Interviewer: A glutamate sits at the edge of a hydrophobic patch on our target, a bacterial Prevent-host-death family protein. The binder is a nanobody, with residues numbered sequentially along each chain.

The target sequence is: MTFKETVILAIKLAHRQQQELVVGREDGRWEIVPITDARSDQLRPSVIVTGAGLKYPEHEDLYARLVAEGA

The starting nanobody is: QVQLVESGGGVVQPGRSLRLSCAASGFTSSNGLMGWYRQAPGKQRELVASIILLGDITNYADSVKGRFTISRDNSKNTMYLQMNSLKPEDTAVYYCAKKVYVGGRLQDYWGQGTQVTVSS

How do they meet?

Designer: All structures and binding effects here come from a structure prediction model, with none measured in a laboratory. In CDR1, the binder's Ser29 and Asn31 hydrogen-bond to that glutamate, target Glu60, while binder Gly32 pairs backbone to backbone with target Ala52. CDR2 rests against the target helix carrying Ile8, Ile11 and His15. From CDR3, Tyr101 lies on target Thr50, Ala52 and Lys55.

Interviewer: The binder's Leu54 nestles against the target's Ile11, Tyr63 and its own Leu54. What does Leu54→Ile do?

Designer: It is predicted to be beneficial, and this design becomes the parent, the basis for further edits. Isoleucine touches the same residues, so the contacts don't explain the gain, though its shape may suit the patch better.

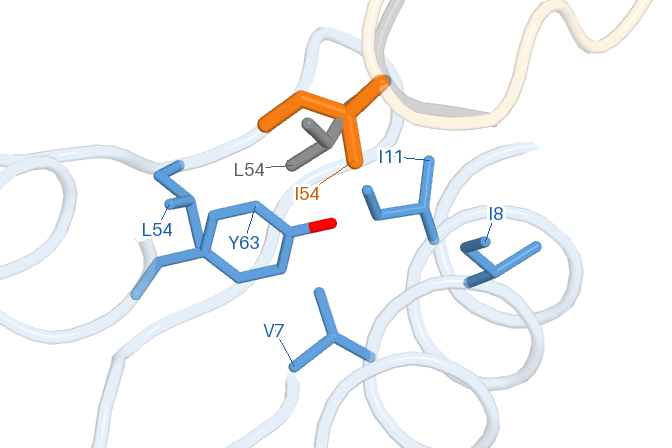
Binder Leu54→Ile, with the old side chain gray, the new one orange, and target Val7, Ile8, Ile11, Leu54 and Tyr63 blue. Only one of the repeated predictions is pictured each time, with dashes for its possible hydrogen bonds; the text follows the consensus of the predictions, so the two can differ.

Interviewer: Next door, binder Gly55 only grazes target Ile8. What about Gly55→Thr?

Designer: That is predicted to be strongly deleterious. No reliable bound arrangement emerges. Perhaps there is no room for a side chain, or the loop needs a bend that glycine makes easily.

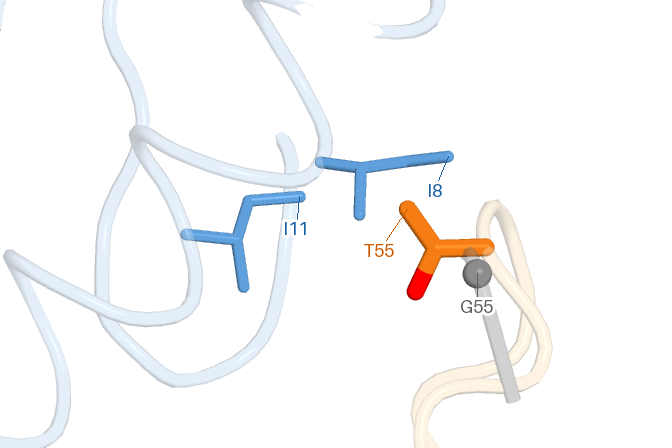
Binder Gly55→Thr beside target Ile8 and Ile11.

Interviewer: Binder Ile52 leans on target Ile11 and His15. How does Ile52→Leu fare?

Designer: The predicted effect is large and deleterious. Leucine keeps target Ile11 but trades His15 for Ala52, and binder Ile57 loses its contact with Ile11. Moving the side chain's branch point seems to disturb how CDR2 sits on the helix.

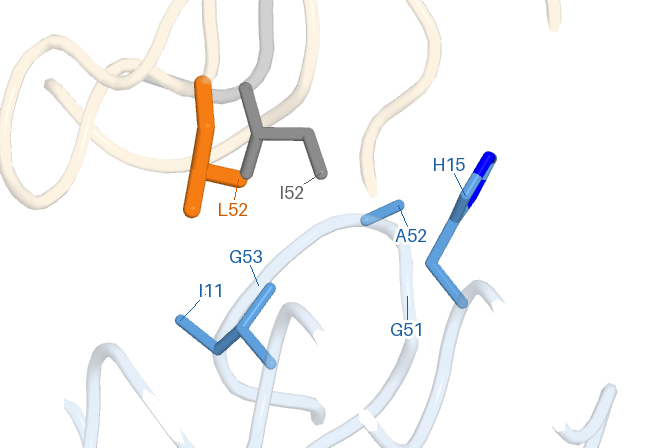
Binder Ile52→Leu among target Ile11, His15, Gly51, Ala52 and Gly53.

Interviewer: Take Asn31→Val, Ile54→Trp and Gly103→Val together. Binder Asn31 hydrogen-bonds to target Glu60 and the Leu54 backbone, Ile54 occupies the hydrophobic patch, and Gly103 brushes target Tyr56.

Designer: The combination is predicted to be severely deleterious, and the nanobody cannot be placed with confidence. Valine cannot make asparagine's side-chain hydrogen bonds, and tryptophan may crowd the patch, but no single edit can be blamed.

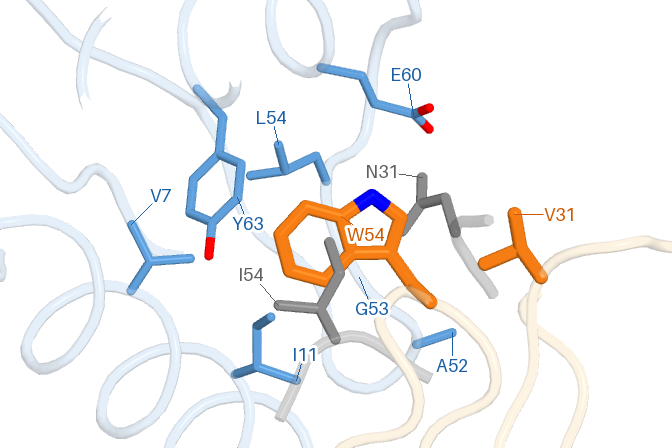
Binder Ile54→Trp and Asn31→Val near target Ile11, Leu54, Glu60 and Tyr63.

Interviewer: Binder Leu33 rests on target Ala52. What happens with Leu33→Arg?

Designer: Arginine is predicted to be strongly deleterious. It keeps the Ala52 contact and even adds a hydrogen bond to target His15, so the contacts alone don't account for the loss. Partly burying a long, charged side chain may cost more than that bond returns.

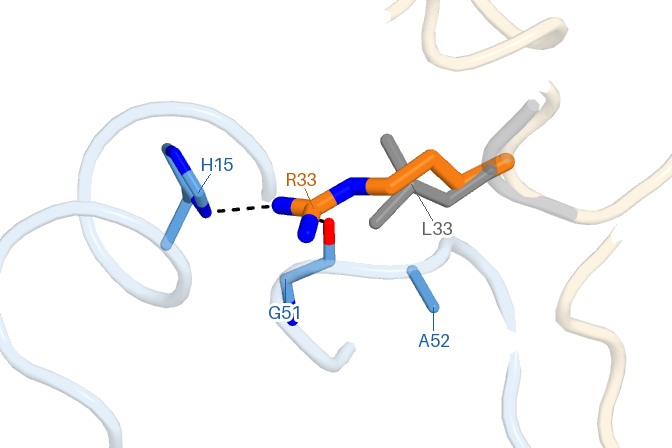
Binder Leu33→Arg with target His15, Gly51 and Ala52.

Interviewer: Consider Ile52→Ser, Gly55→Tyr and Leu106→Thr. In the parent, Ile52 meets target Ile11 and His15, while Gly55 and Leu106 just reach target Ile8 and Ala52, respectively.

Designer: Together they are predicted to be highly deleterious, leaving no trustworthy complex to inspect. The glycine edit is a suspect, given the threonine result, but serine also removes hydrophobic surface facing the helix.

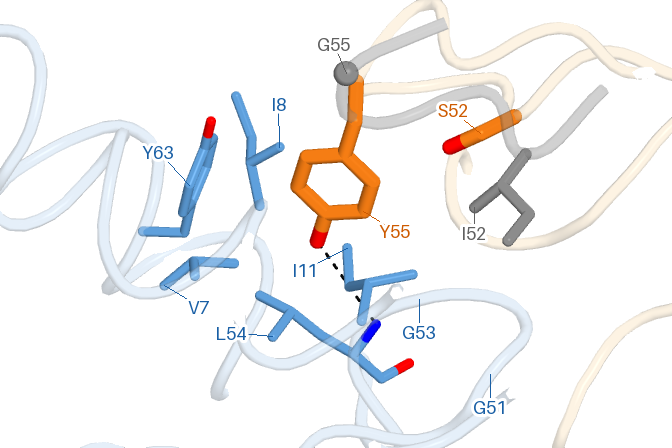
Binder Gly55→Tyr and Ile52→Ser near target Val7, Ile8, Ile11 and Tyr63.

Interviewer: Back at the binder's leucine on target Ala52, what does Leu33→Gln give?

Designer: It is predicted to be neutral, so the parent stays. Glutamine only skims target His15 and Ala52, while binder Tyr101 gains a hydrogen bond to target Thr50. Those changes may offset each other, and leucine's bulk appears dispensable.

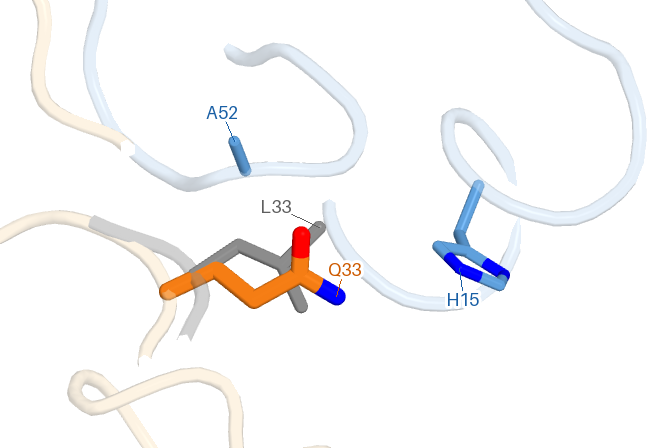
Binder Leu33→Gln beside target His15 and Ala52.

Interviewer: And Asn31→Thr? The binder's asparagine sits against target Gly53, Leu54 and Glu60, bonding to the glutamate and the leucine's backbone.

Designer: The prediction is strongly deleterious. Threonine still touches and hydrogen-bonds to Glu60, but loses Gly53 and Leu54, backbone bond included. It is probably too short to bridge the target's strand and the glutamate.

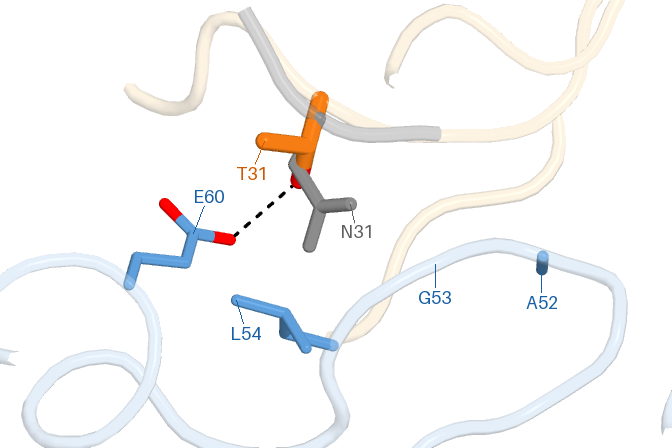
Binder Asn31→Thr with target Ala52, Gly53, Leu54 and Glu60.

Interviewer: What about Leu33→Val, again at the binder's contact with target Ala52?

Designer: Valine is predicted to be beneficial and joins Ile54 in the parent. It keeps the Ala52 contact. Binder Tyr101 gains a hydrogen bond to target Thr50 and contact with target Leu54, and binder Leu106 settles onto Ala52, although Asn31 loses target Gly53. A compact hydrophobic residue may let CDR3 close in while preserving the packing that glutamine loosens.

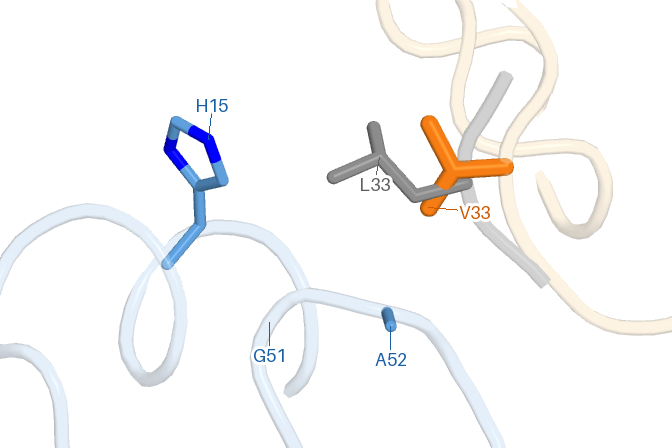
Binder Leu33→Val with target His15, Gly51 and Ala52.

Interviewer: Binder Lys99 has no lasting contact with the target. What does Lys99→Gln change?

Designer: Its predicted effect is neutral, and the parent keeps lysine. Glutamine doesn't engage the target either, which is probably why little changes.

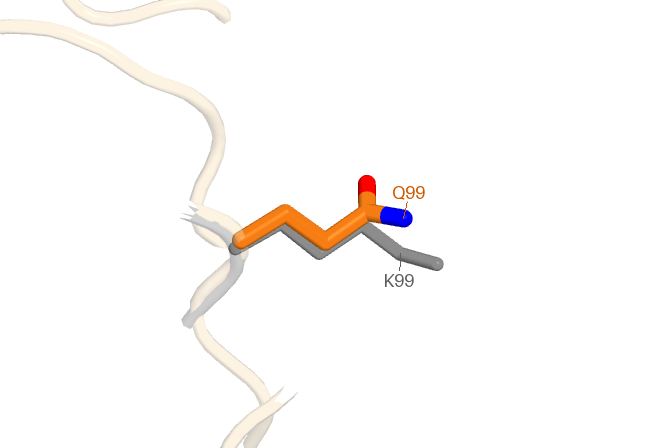
Binder Lys99→Gln, with no target residue near enough to draw.

Interviewer: How about Gly55→Leu, where the binder lightly touches target Ile8?

Designer: It is predicted to be severely deleterious, with no dependable placement on the target. Since threonine and the more hydrophobic leucine both fare badly, space or backbone shape is a likelier problem than polarity.

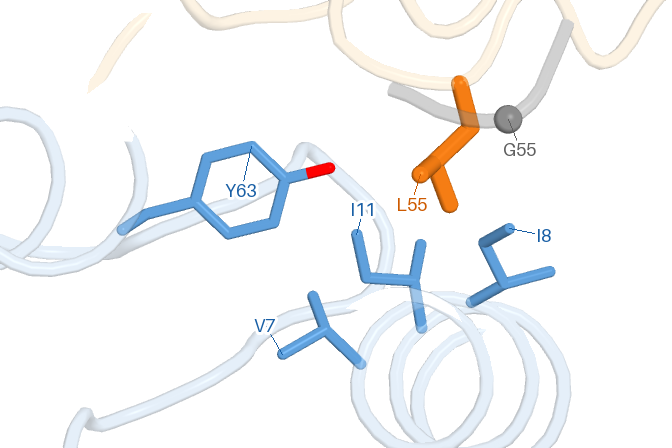
Binder Gly55→Leu near target Val7, Ile8, Ile11 and Tyr63.

Interviewer: Now take Ser30→Tyr, Ile52→Val and Lys99→Gln. Binder Ser30 and Lys99 make no consistent target contact, and Ile52 lies against target Ile11 and His15.

Designer: This set is predicted to be beneficial, and all three edits enter the parent. Tyr30 lies against target Glu60 and Tyr63 and hydrogen-bonds to the Glu60 backbone. Val52 only grazes target Ile11, Gly51, Ala52 and Gly53, and Gln99 remains uninvolved. The tyrosine's added surface is a plausible source of the gain, but no design isolates it.

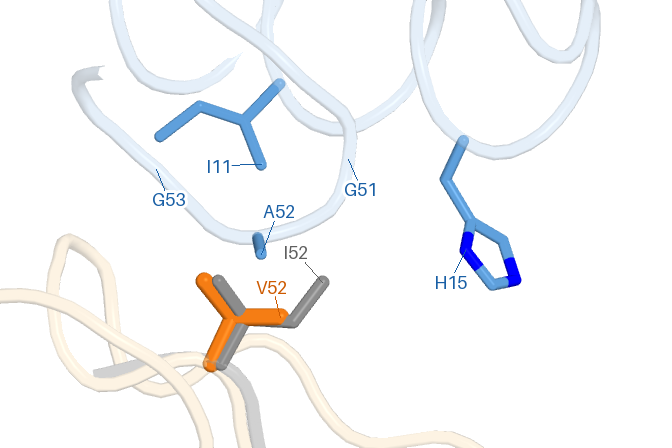
Binder Ile52→Val among target Ile11, His15, Gly51, Ala52 and Gly53.

Interviewer: What of Tyr30→Lys, Asn31→Tyr and Tyr101→Trp? Binder Tyr30 covers target Glu60 and Tyr63, Asn31 bridges target Leu54 and Glu60, and Tyr101 spans target Thr50, Ala52, Leu54 and Lys55.

Designer: A large deleterious effect is predicted. Lys30 retains only a backbone hydrogen bond with Glu60. Tyr31 touches target Leu54, Glu60 and Tyr63 without asparagine's hydrogen bonds, and Trp101 merely rests on Thr50 and Lys55. Binder Gly32 also loses its backbone pairing with target Ala52. The missing bonds probably matter, though the edits' shares can't be separated.

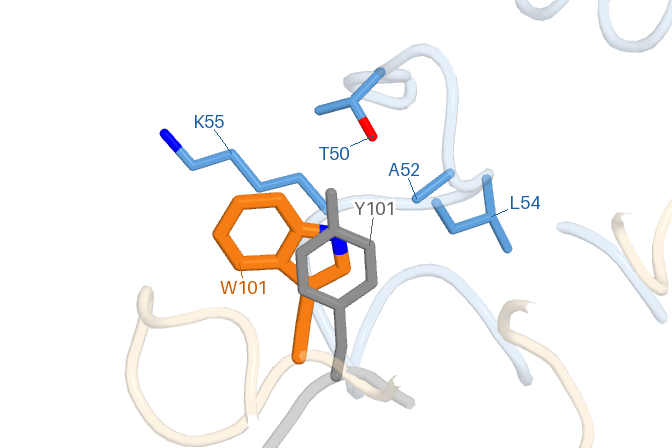
Binder Tyr101→Trp against target Thr50, Ala52, Leu54 and Lys55.

Interviewer: Another design combines Asn31→Lys, Tyr101→Val and Leu106→Asn. That changes the same bridging asparagine, the tyrosine across the target's strand, and the binder leucine on target Ala52.

Designer: It is predicted to be highly deleterious. The complex is too uncertain to read contacts from, but altering CDR1's hydrogen bonding while stripping hydrophobic surface from CDR3 may leave too little to hold the strand.

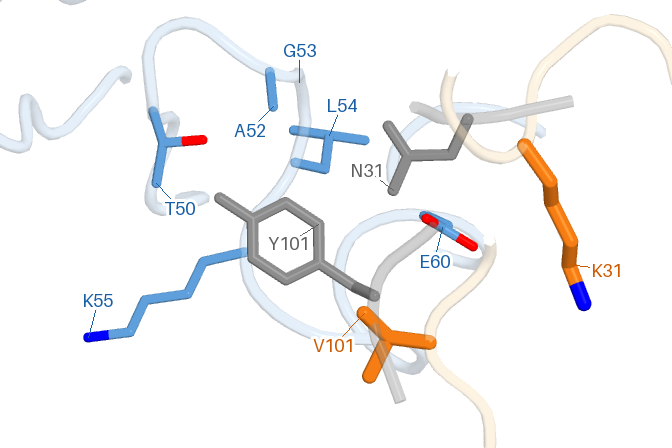
Binder Tyr101→Val and Asn31→Lys near target Thr50, Ala52, Leu54, Lys55 and Glu60.

Interviewer: And Asn31→Asp alone, at the binder's link to target Glu60 and the Leu54 backbone?

Designer: Aspartate is predicted to be deleterious, plainly but not drastically. It keeps the Leu54 backbone bond but loses the bond to Glu60, placing a negative charge beside that glutamate. Binder Gly32 loses its pairing with target Ala52, and Tyr101 loses its Thr50 bond and Ala52 contact. New packing, by Asp31 on target Gly53 and Val52 on target Ile11, doesn't compensate. Charge repulsion probably shifts the loops.

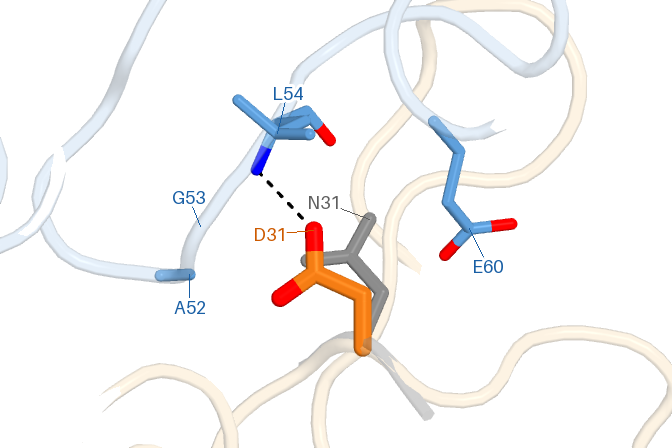
Binder Asn31→Asp with target Ala52, Gly53, Leu54 and Glu60.

Interviewer: Consider Val33→Tyr, Ile54→Met and Tyr101→Leu. Binder Val33 touches target Ala52, Ile54 meets target Ile11, Leu54 and Tyr63, and Tyr101 reaches from target Thr50 to Lys55.

Designer: These are predicted to be strongly deleterious together. Tyr33 and Met54 keep their predecessors' partners, but Leu101 loses target Leu54, Lys55 and the Thr50 bond. The binder gains some contacts, including a backbone bond from Gly103 to target Lys55. However, Tyr30 loses its bond to target Glu60, Ile57 leaves target Ile8, and Leu106 leaves target Ala52. That suggests a shifted interface, with no one edit clearly responsible.

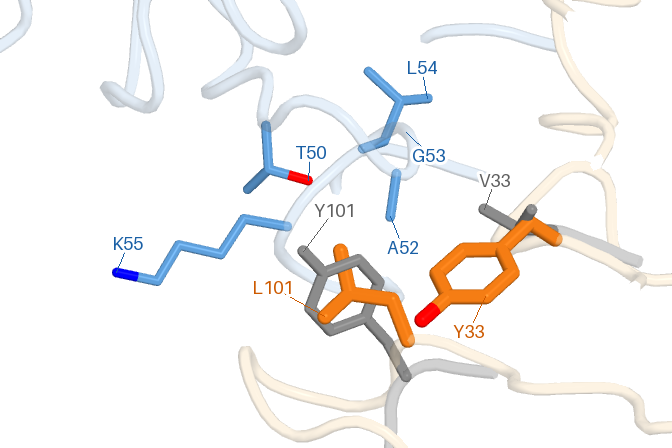
Binder Tyr101→Leu and Val33→Tyr with target Thr50, Ala52, Gly53, Leu54 and Lys55.

Interviewer: Which design is best overall?

Designer: The one carrying Ser30→Tyr, Leu33→Val, Ile52→Val, Leu54→Ile and Lys99→Gln. Together these are predicted to be strongly beneficial relative to the start, with a confidently modelled interface.

Its sequence is: QVQLVESGGGVVQPGRSLRLSCAASGFTSYNGVMGWYRQAPGKQRELVASIVLIGDITNYADSVKGRFTISRDNSKNTMYLQMNSLKPEDTAVYYCAKQVYVGGRLQDYWGQGTQVTVSS

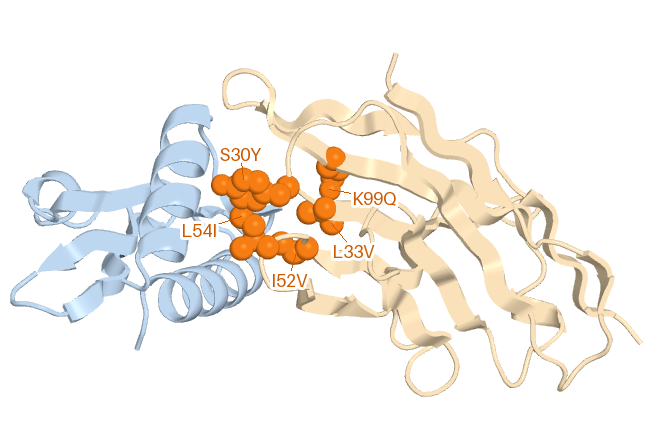
The whole final complex, with the target pale blue, the binder pale orange, and side chains that differ from the start as orange spheres.

Interviewer: So what does this target want from a binder?

Designer: The predictions favor hydrogen bonds to the target's strand and Glu60, surrounded by closely fitting hydrophobic groups. In the binder's CDR1, that means Asn31 as a neutral amide bridging Glu60 and the target Leu54 backbone, supported by Ser29 and the Gly32 backbone. Compact valine is preferred at 33. Tyrosine at 30 extends the contact to target Tyr63, though its support comes from a combined design.

In CDR2, they favor isoleucine at 54, glycine at 55, and a beta-branched hydrophobic residue, isoleucine or valine, at 52. Ile57, never varied, covers the target helix. In CDR3, Tyr101 supplies a broad ring and a hydrogen bond to target Thr50, while Leu106 covers target Ala52, although neither is edited alone.

The predictions argue against a side chain at binder position 55, leucine at 52, arginine at 33, and anything at 31 that breaks the bridge or puts a negative charge beside target Glu60.